The target is UPF0102 protein AUH29_15655, from the bacterial candidate phyla.

Target sequence: MDERRSADRRRSVGQAAEEAAARCLERAGLTVVARNVRLPEGEIDLVCRQRDLVVFVEVKCRRADWGEAPAAAVSWRKQRRLVRLAQHYLKWKRLETARCRFDVVAVTLDAQGGSHVRHIPAAFDASGIA

Starting antibody Fv, with VH and VL each numbered sequentially: VH: DVQLQESGPSLVKPSQTLSLTCSVTGDYVRQDSWSWIRKFPGNRLEYMGYVNNRGKAYYNPSLKSRISITRDTSKNQYYLDLNSVTTEDTATYYCANQGLEYWGQGTLVTVSA VL: DIVLTQSPATLSVTPGNSVSLSCRASQSISTSLHWYQQKSHESPRLLIKYASIRESGIPSRFRGRGRGTRFRLSINSVETEDFGMYFCQQSGGRIYTFGGGTKLEIK

Co-folded model of the target and the binder:
Amino acid sequence: MDERRSADRRRSVGQAAEEAAARCLERAGLTVVARNVRLPEGEIDLVCRQRDLVVFVEVKCRRADWGEAPAAAVSWRKQRRLVRLAQHYLKWKRLETARCRFDVVAVTLDAQGGSHVRHIPAAFDASGIA
Amino acid sequence: DVQLQESGPSLVKPSQTLSLTCSVTGDYVRQDSWSWIRKFPGNRLEYMGYVNNRGKAYYNPSLKSRISITRDTSKNQYYLDLNSVTTEDTATYYCANQGLEYWGQGTLVTVSA
Amino acid sequence: DIVLTQSPATLSVTPGNSVSLSCRASQSISTSLHWYQQKSHESPRLLIKYASIRESGIPSRFRGRGRGTRFRLSINSVETEDFGMYFCQQSGGRIYTFGGGTKLEIK
Repeated sequence: MDERRSADRRRSVGQAAEEAAARCLERAGLTVVARNVRLPEGEIDLVCRQRDLVVFVEVKCRRADWGEAPAAAVSWRKQRRLVRLAQHYLKWKRLETARCRFDVVAVTLDAQGGSHVRHIPAAFDASGIA
Repeated sequence: DVQLQESGPSLVKPSQTLSLTCSVTGDYVRQDSWSWIRKFPGNRLEYMGYVNNRGKAYYNPSLKSRISITRDTSKNQYYLDLNSVTTEDTATYYCANQGLEYWGQGTLVTVSA
Repeated sequence: DIVLTQSPATLSVTPGNSVSLSCRASQSISTSLHWYQQKSHESPRLLIKYASIRESGIPSRFRGRGRGTRFRLSINSVETEDFGMYFCQQSGGRIYTFGGGTKLEIK
């Protein structure tokens, strides 16, 4: 497979995984309001709303099946970065909210182009993280 | 996709109240914060204020008690009222979300006798 | 109020050349400085947020830098569609303020 067709497939796979995650989150009652938000500390994959709740979502896409929820794979350093990203997002948007939540969506892609999507609400707790 | 559209009169007489409506589609007014900005002749931009996700408004001190920004979440709209206008209030008025990522097309309001 | 001072007021440039626009804040705003382009008869368009982060869809020839009180927007190899007004905007205070703008025009 030439490099161009391989690169196009990887981009298409990443877009498909993110879209599958977005559909999953909307079926769960969340509204996707922003995607791939770039901020000084990094990037937020998806931002969702449900009334006064703001949900920051990490999308993980893998070809291999993880038997476990991806929450165990989110290191304390990644958790701190996501909290800082969330703080910057809320300040930038001037949102007065008492509640935010950090979710993970794991997308597993099989060789036939199918996807398996698992939504893990509240994958970690931001309390005590600055 | 978020879209904002300003509506209201294009001509207002001095001493009257300028009233504008911003209609929002693709997002819910109750879930975000929403801004008004104006551009004067000569290309100077002024941030006028915003209404937050709980309905509380915050204003540019230069506008003091002349300005009111309110919302109606059932109509998915928010509003600008600017009292006691003068010819110095002639400008193109924009609505925008608080991050200023999405702007309306703008509406020119002329204050003239 | 946080005052933003943009300079120069007007830049004349031949397409293909590079330019740099300046924005100075009256007090430190860390990286809470954003850049907008506005062409005739259009709404402002967000180019750069938080001093250096390009918004999605913005060409890589636009680059921002700065921290504290001094900020710059660079445009490498200016293209004909780049002419127009450029504004900086701060989000360090509750009420945002804009700079006075720089007009980028063909030489």

None of these binders has been made or tested, and all structures and binding effects are predictions.

What happens when VH Asn53Asp is paired with VL Gly93Ser? In the starting design, our first incumbent, VH Asn53 lies against target Leu95 and hydrogen-bonds to the Glu96 backbone, while the VL Gly93 backbone bonds to target Arg94. The result is a large predicted loss. The mutant cannot be placed reliably on the target, and either mutation could be responsible.

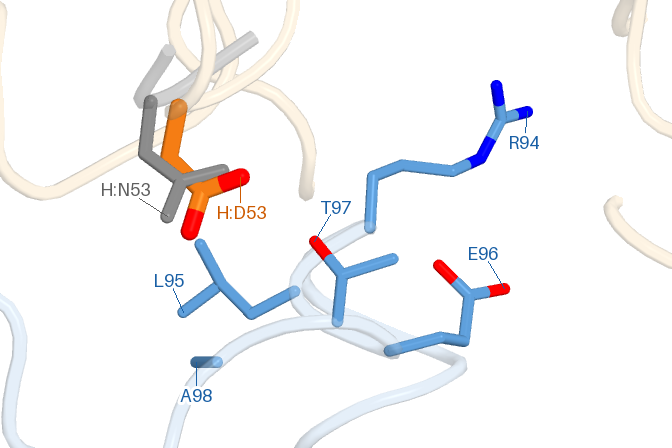
VH Asn53Asp near target Leu95 and Glu96, with the old side chain gray, the new one orange and target residues blue. In every panel, a dashed line is a polar contact in that particular model; a bond that most other predictions lack is treated as absent in the text.

How does VH Asn53Asp fare alone, changing only that contact with target Leu95 and Glu96? Predicted binding is again greatly reduced, with no dependable pose, so this mutation is enough by itself. Aspartate lacks asparagine's hydrogen-bond donor, and its charge may sit poorly beside a leucine and a glutamate.

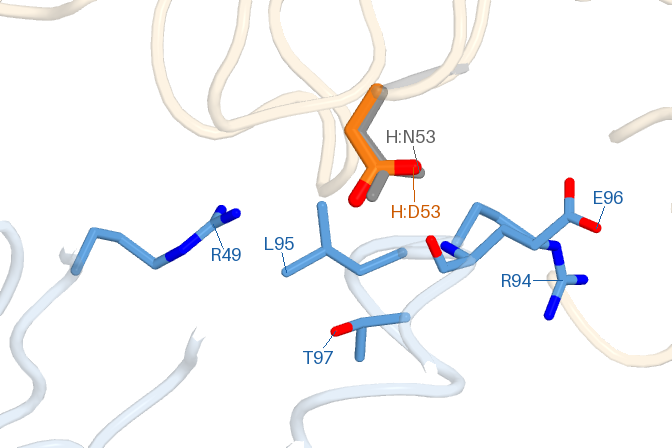
VH Asn53Asp, overlaid on the incumbent's pose, near target Arg94, Leu95 and Glu96.

What does VH Gly99Arg do in CDR-H3, where the glycine only grazes target Trp92 and Lys93? It is expected to hurt badly. No clear binding mode emerges, perhaps because a long, positive side chain is crowded here and repelled by the lysine.

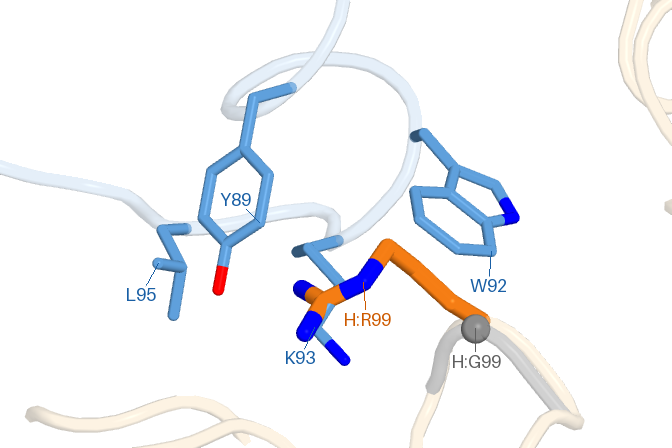
VH Gly99Arg, overlaid on the incumbent's pose, near target Trp92 and Lys93.

And VH Gln31Lys? The glutamine rests on target Arg49 and hydrogen-bonds to it through its own backbone. The mutant brings a large predicted loss. Its position on the target is uncertain, leaving no contacts to explain the result.

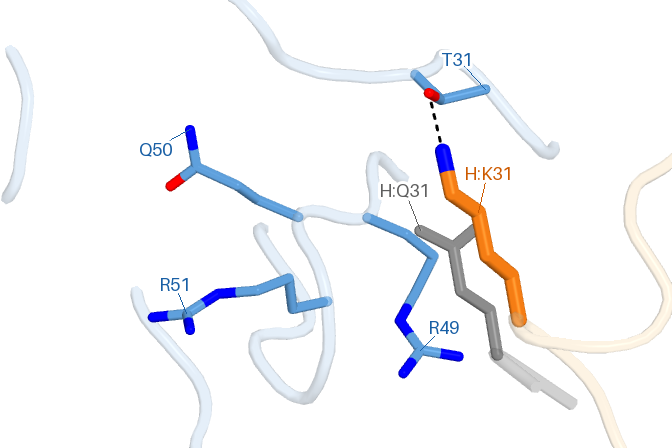
VH Gln31Lys near target Arg49 and Arg51.

What follows from VL Tyr96Asp? This CDR-L3 tyrosine leans on target Arg94 and hydrogen-bonds to the Trp92 backbone. Predicted binding is improved, and the mutant becomes the incumbent. The aspartate forms a salt bridge with target Arg94, and VH Gln98 gains a backbone hydrogen bond to target Lys93. Pairing the arginine's charge seems to be worth more than the ring's contacts.

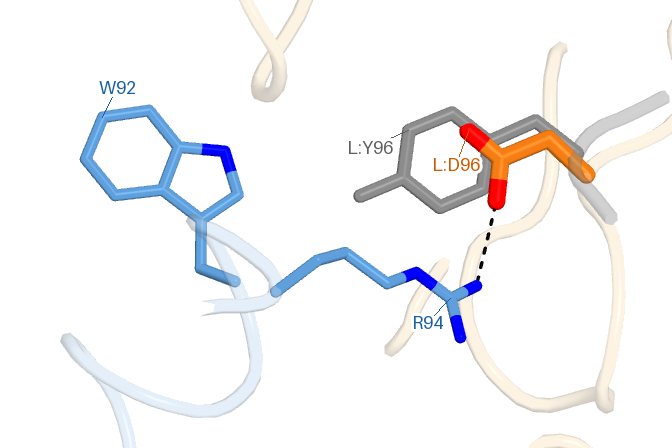
VL Tyr96Asp with target Trp92 and Arg94.

What about VH Arg54Phe with VL Arg54Tyr? The VH arginine makes a salt bridge with target Asp52, and the VL arginine's backbone bonds to target Arg38. Together they give a large predicted loss and no trustworthy pose. Removing the salt bridge is a plausible cause, but neither mutation is isolated.

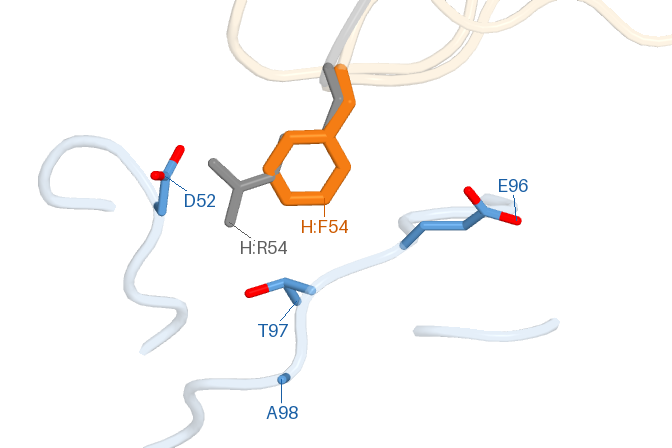
VH Arg54Phe near target Asp52, Glu96 and Thr97.

How does VH Ser33Tyr compare, given that the serine hydrogen-bonds to the backbone of target Lys93 and Arg94? Predicted binding is sharply reduced. The complex has no well-defined arrangement, probably because the ring is too bulky to keep a hydroxyl where serine holds it.

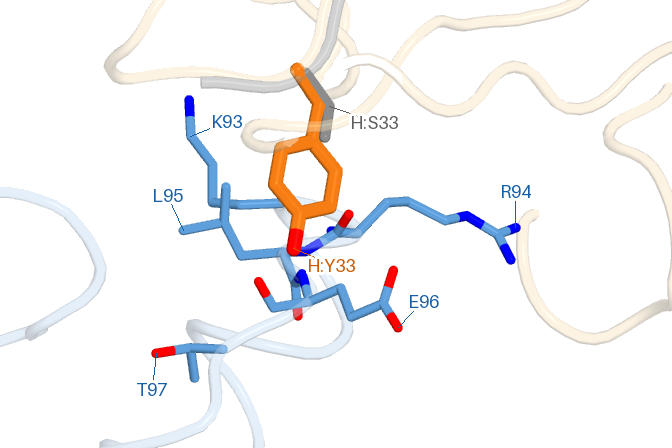
VH Ser33Tyr, overlaid on the incumbent's pose, near target Lys93, Arg94 and Leu95.

What comes of combining VH Arg54Pro and VL Ser91Asn? The arginine pairs with target Asp52, while the serine only brushes target Lys91 and Arg94. This combination is expected to hurt severely, and its pose is unresolved. Both mutants lacking VH Arg54 fare poorly, which suggests that the salt bridge matters, although each carries a second mutation.

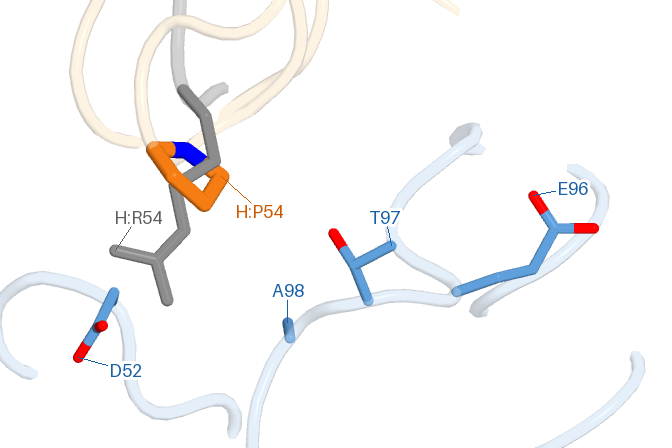
VH Arg54Pro near target Asp52, Glu96 and Thr97.

What is the effect of VH Ser33Thr with VH Gly99Pro? The serine bonds to the backbone of target Lys93 and Arg94, and the glycine makes faint contact with target Trp92. The pair yields a predicted gain and is carried forward. Threonine keeps the bond to Arg94 and also nestles against that residue, while proline fits against Trp92 and Lys93. The VL Gly93 backbone gains a bond to target Lys91, though VH Glu101 loses its salt bridge to target Lys93. Compact side chains may fill space that tyrosine and arginine overfill, but the credit cannot be divided.

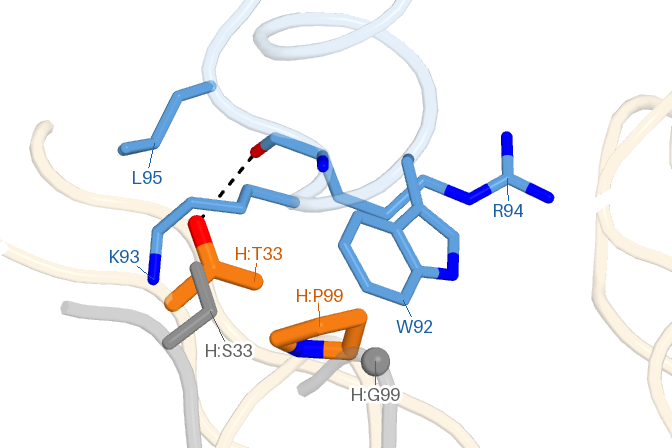
VH Ser33Thr and VH Gly99Pro with target Trp92, Lys93 and Arg94.

How do VH Asp32Glu and VL Tyr50Phe act together? The aspartate forms a salt bridge with target Lys93. The tyrosine covers target Leu39, Pro40 and Trp92 and hydrogen-bonds to the His88 backbone. Predicted binding is improved, making this the new incumbent. The longer glutamate reaches target Arg49 as well as Lys93, phenylalanine keeps the hydrophobic contacts without the hydrogen bond, and VH Asn52 gains a bond to target Thr97. The added charge pairing may explain the gain, though neither mutation is tried alone.

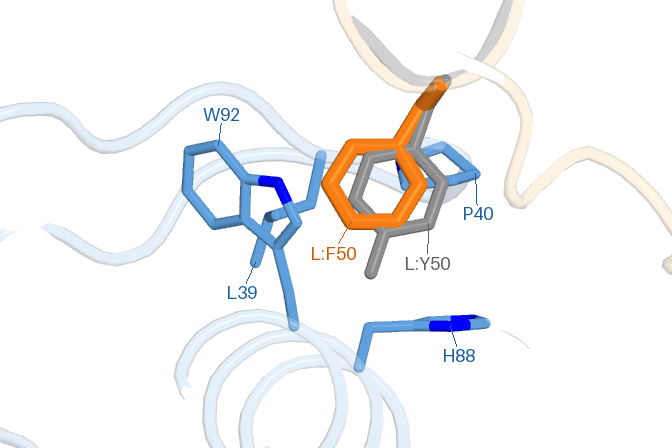
VL Tyr50Phe with target Leu39, Pro40, His88 and Trp92.

What does VH Glu101Asp change, now that this glutamate only skims target Trp92? Predicted binding is essentially unchanged, and the incumbent stays. The shorter aspartate makes no lasting target contact, so this position probably contributes little by now.

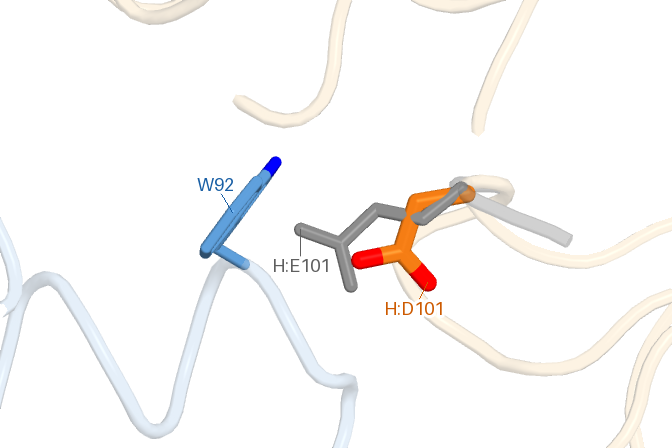
VH Glu101Asp near target Trp92.

How about VL Arg94Lys, at a residue whose backbone hydrogen-bonds to the target's own Arg94? There is no clear predicted gain or loss, so it is not kept. The lysine makes only glancing contact there, suggesting that the bond is dispensable.

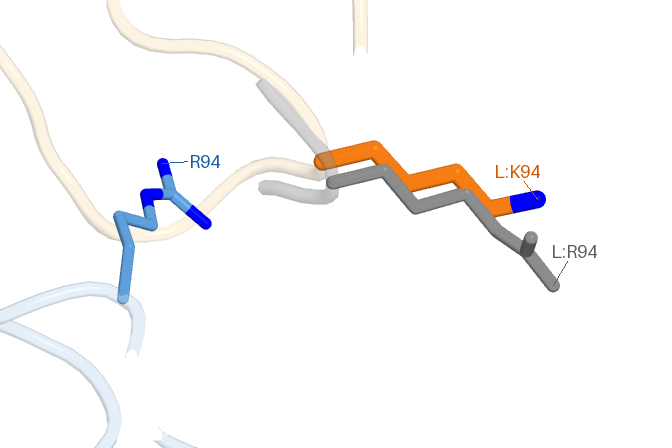
VL Arg94Lys near target Arg94.

Where do VH Gln31Arg and VL Arg54Glu lead? The glutamine touches target Arg51 and bonds through its backbone to target Arg49, while the VL arginine's backbone bonds to target Arg38. Predicted binding stays about level, and the incumbent remains. VH Arg31 keeps the backbone bond and lies along Arg49, whereas VL Glu54 scarcely meets Arg38. The two effects could offset each other. Still, positive charge alone seems a poor explanation for the earlier result with VH Lys31, which was tried in a different background.

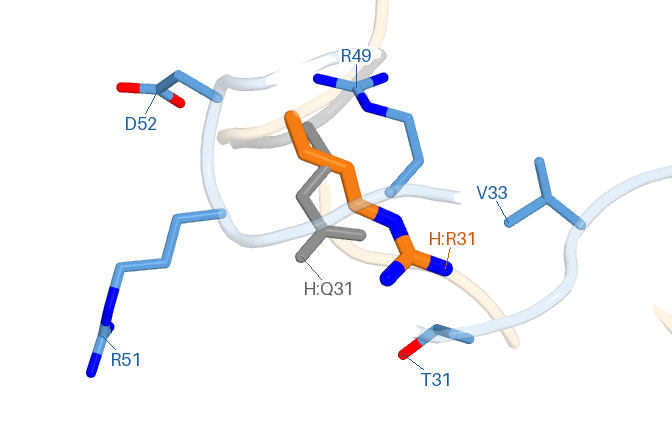
VH Gln31Arg near target Arg49, Arg51 and Asp52.

What results from VH Thr33Tyr plus VL Gly92Ala? The threonine sits against target Arg94 and bonds to its backbone, and the glycine is at the fringe of target Lys91. The outcome is a large predicted loss. Tyrosine contacts target Arg94 and Leu95 but lacks the hydrogen bond, while the alanine's backbone bonds to Lys91. VH Glu101 regains its salt bridge to target Lys93, but VH Glu32 loses target Arg49 and VH Asn52 loses target Thr97. The tyrosine is the likelier cause, given its earlier result alone, and its bulk may shift the neighboring contacts.

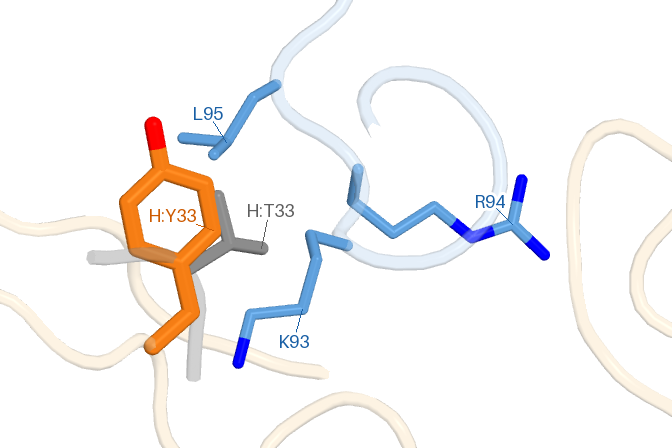
VH Thr33Tyr with target Lys93, Arg94 and Leu95.

What happens with VH Asn53Lys and VL Phe50Asp? The asparagine rests on target Leu95, and the phenylalanine on target Leu39, Pro40 and Trp92. Predicted binding is heavily reduced, and no convincing pose is found. Both mutations put charge against hydrophobic side chains, so either could be to blame.

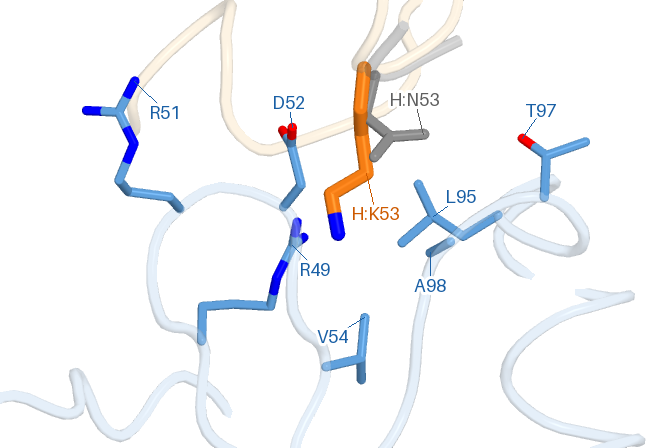
VH Asn53Lys, overlaid on the incumbent's pose, near target Asp52, Leu95 and Thr97.

What does VL Gly92Arg do where the glycine hardly reaches target Lys91? It is expected neither to help nor to hurt appreciably, and is not kept. The arginine's backbone bonds to Lys91, and VH Arg30 is no longer close to the like-charged target Arg51. The position apparently has room for a large side chain, which further implicates tyrosine in the mutant that carried VL Gly92Ala.

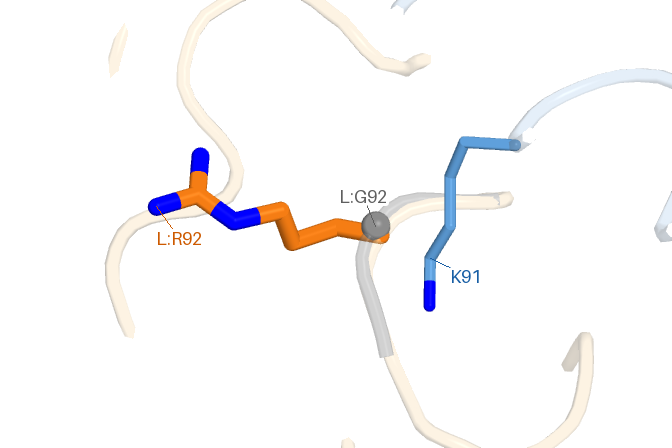
VL Gly92Arg near target Lys91.

The best design carries VH Asp32Glu, Ser33Thr and Gly99Pro with VL Tyr50Phe and Tyr96Asp. It shows a large predicted gain over the start, and its interface is modelled with confidence.

Final sequences: VH: DVQLQESGPSLVKPSQTLSLTCSVTGDYVRQETWSWIRKFPGNRLEYMGYVNNRGKAYYNPSLKSRISITRDTSKNQYYLDLNSVTTEDTATYYCANQPLEYWGQGTLVTVSA VL: DIVLTQSPATLSVTPGNSVSLSCRASQSISTSLHWYQQKSHESPRLLIKFASIRESGIPSRFRGRGRGTRFRLSINSVETEDFGMYFCQQSGGRIDTFGGGTKLEIK

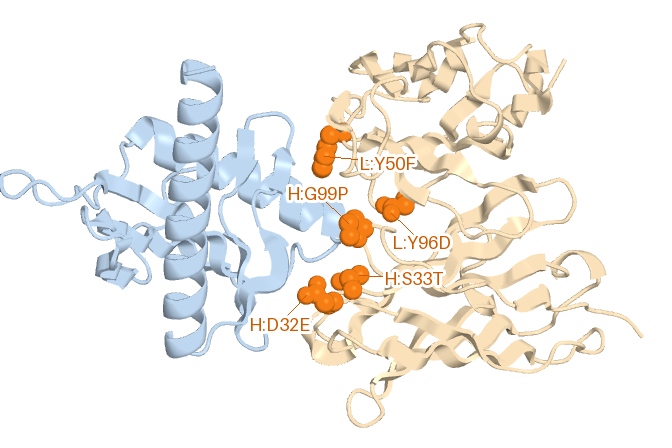
The final complex, with the target pale blue, the binder pale orange and side chains that differ from the start as orange spheres.

For this target, the predictions favor acidic side chains that reach its basic residues: aspartate at VL 96 for target Arg94, and glutamate at VH 32 for target Arg49 and Lys93. They favor an aromatic ring at VL 50 over target Leu39, Pro40 and Trp92, with no apparent need for a hydroxyl. Close to the target's Trp92 to Arg94 stretch, compact residues do best, with threonine at VH 33 and proline at VH 99. Of these choices, only the aspartate is tested alone.

The predictions also favor keeping neutral asparagine at VH 53 beside target Leu95 and, more tentatively, arginine at VH 54, although its salt bridge is not among the final contacts. They argue against tyrosine at VH 33, arginine at VH 99, lysine at VH 31, aspartate at VH 53 and probably charge at VL 50. The substitutions tried singly at VH 101, VL 92 and VL 94 make little predicted difference.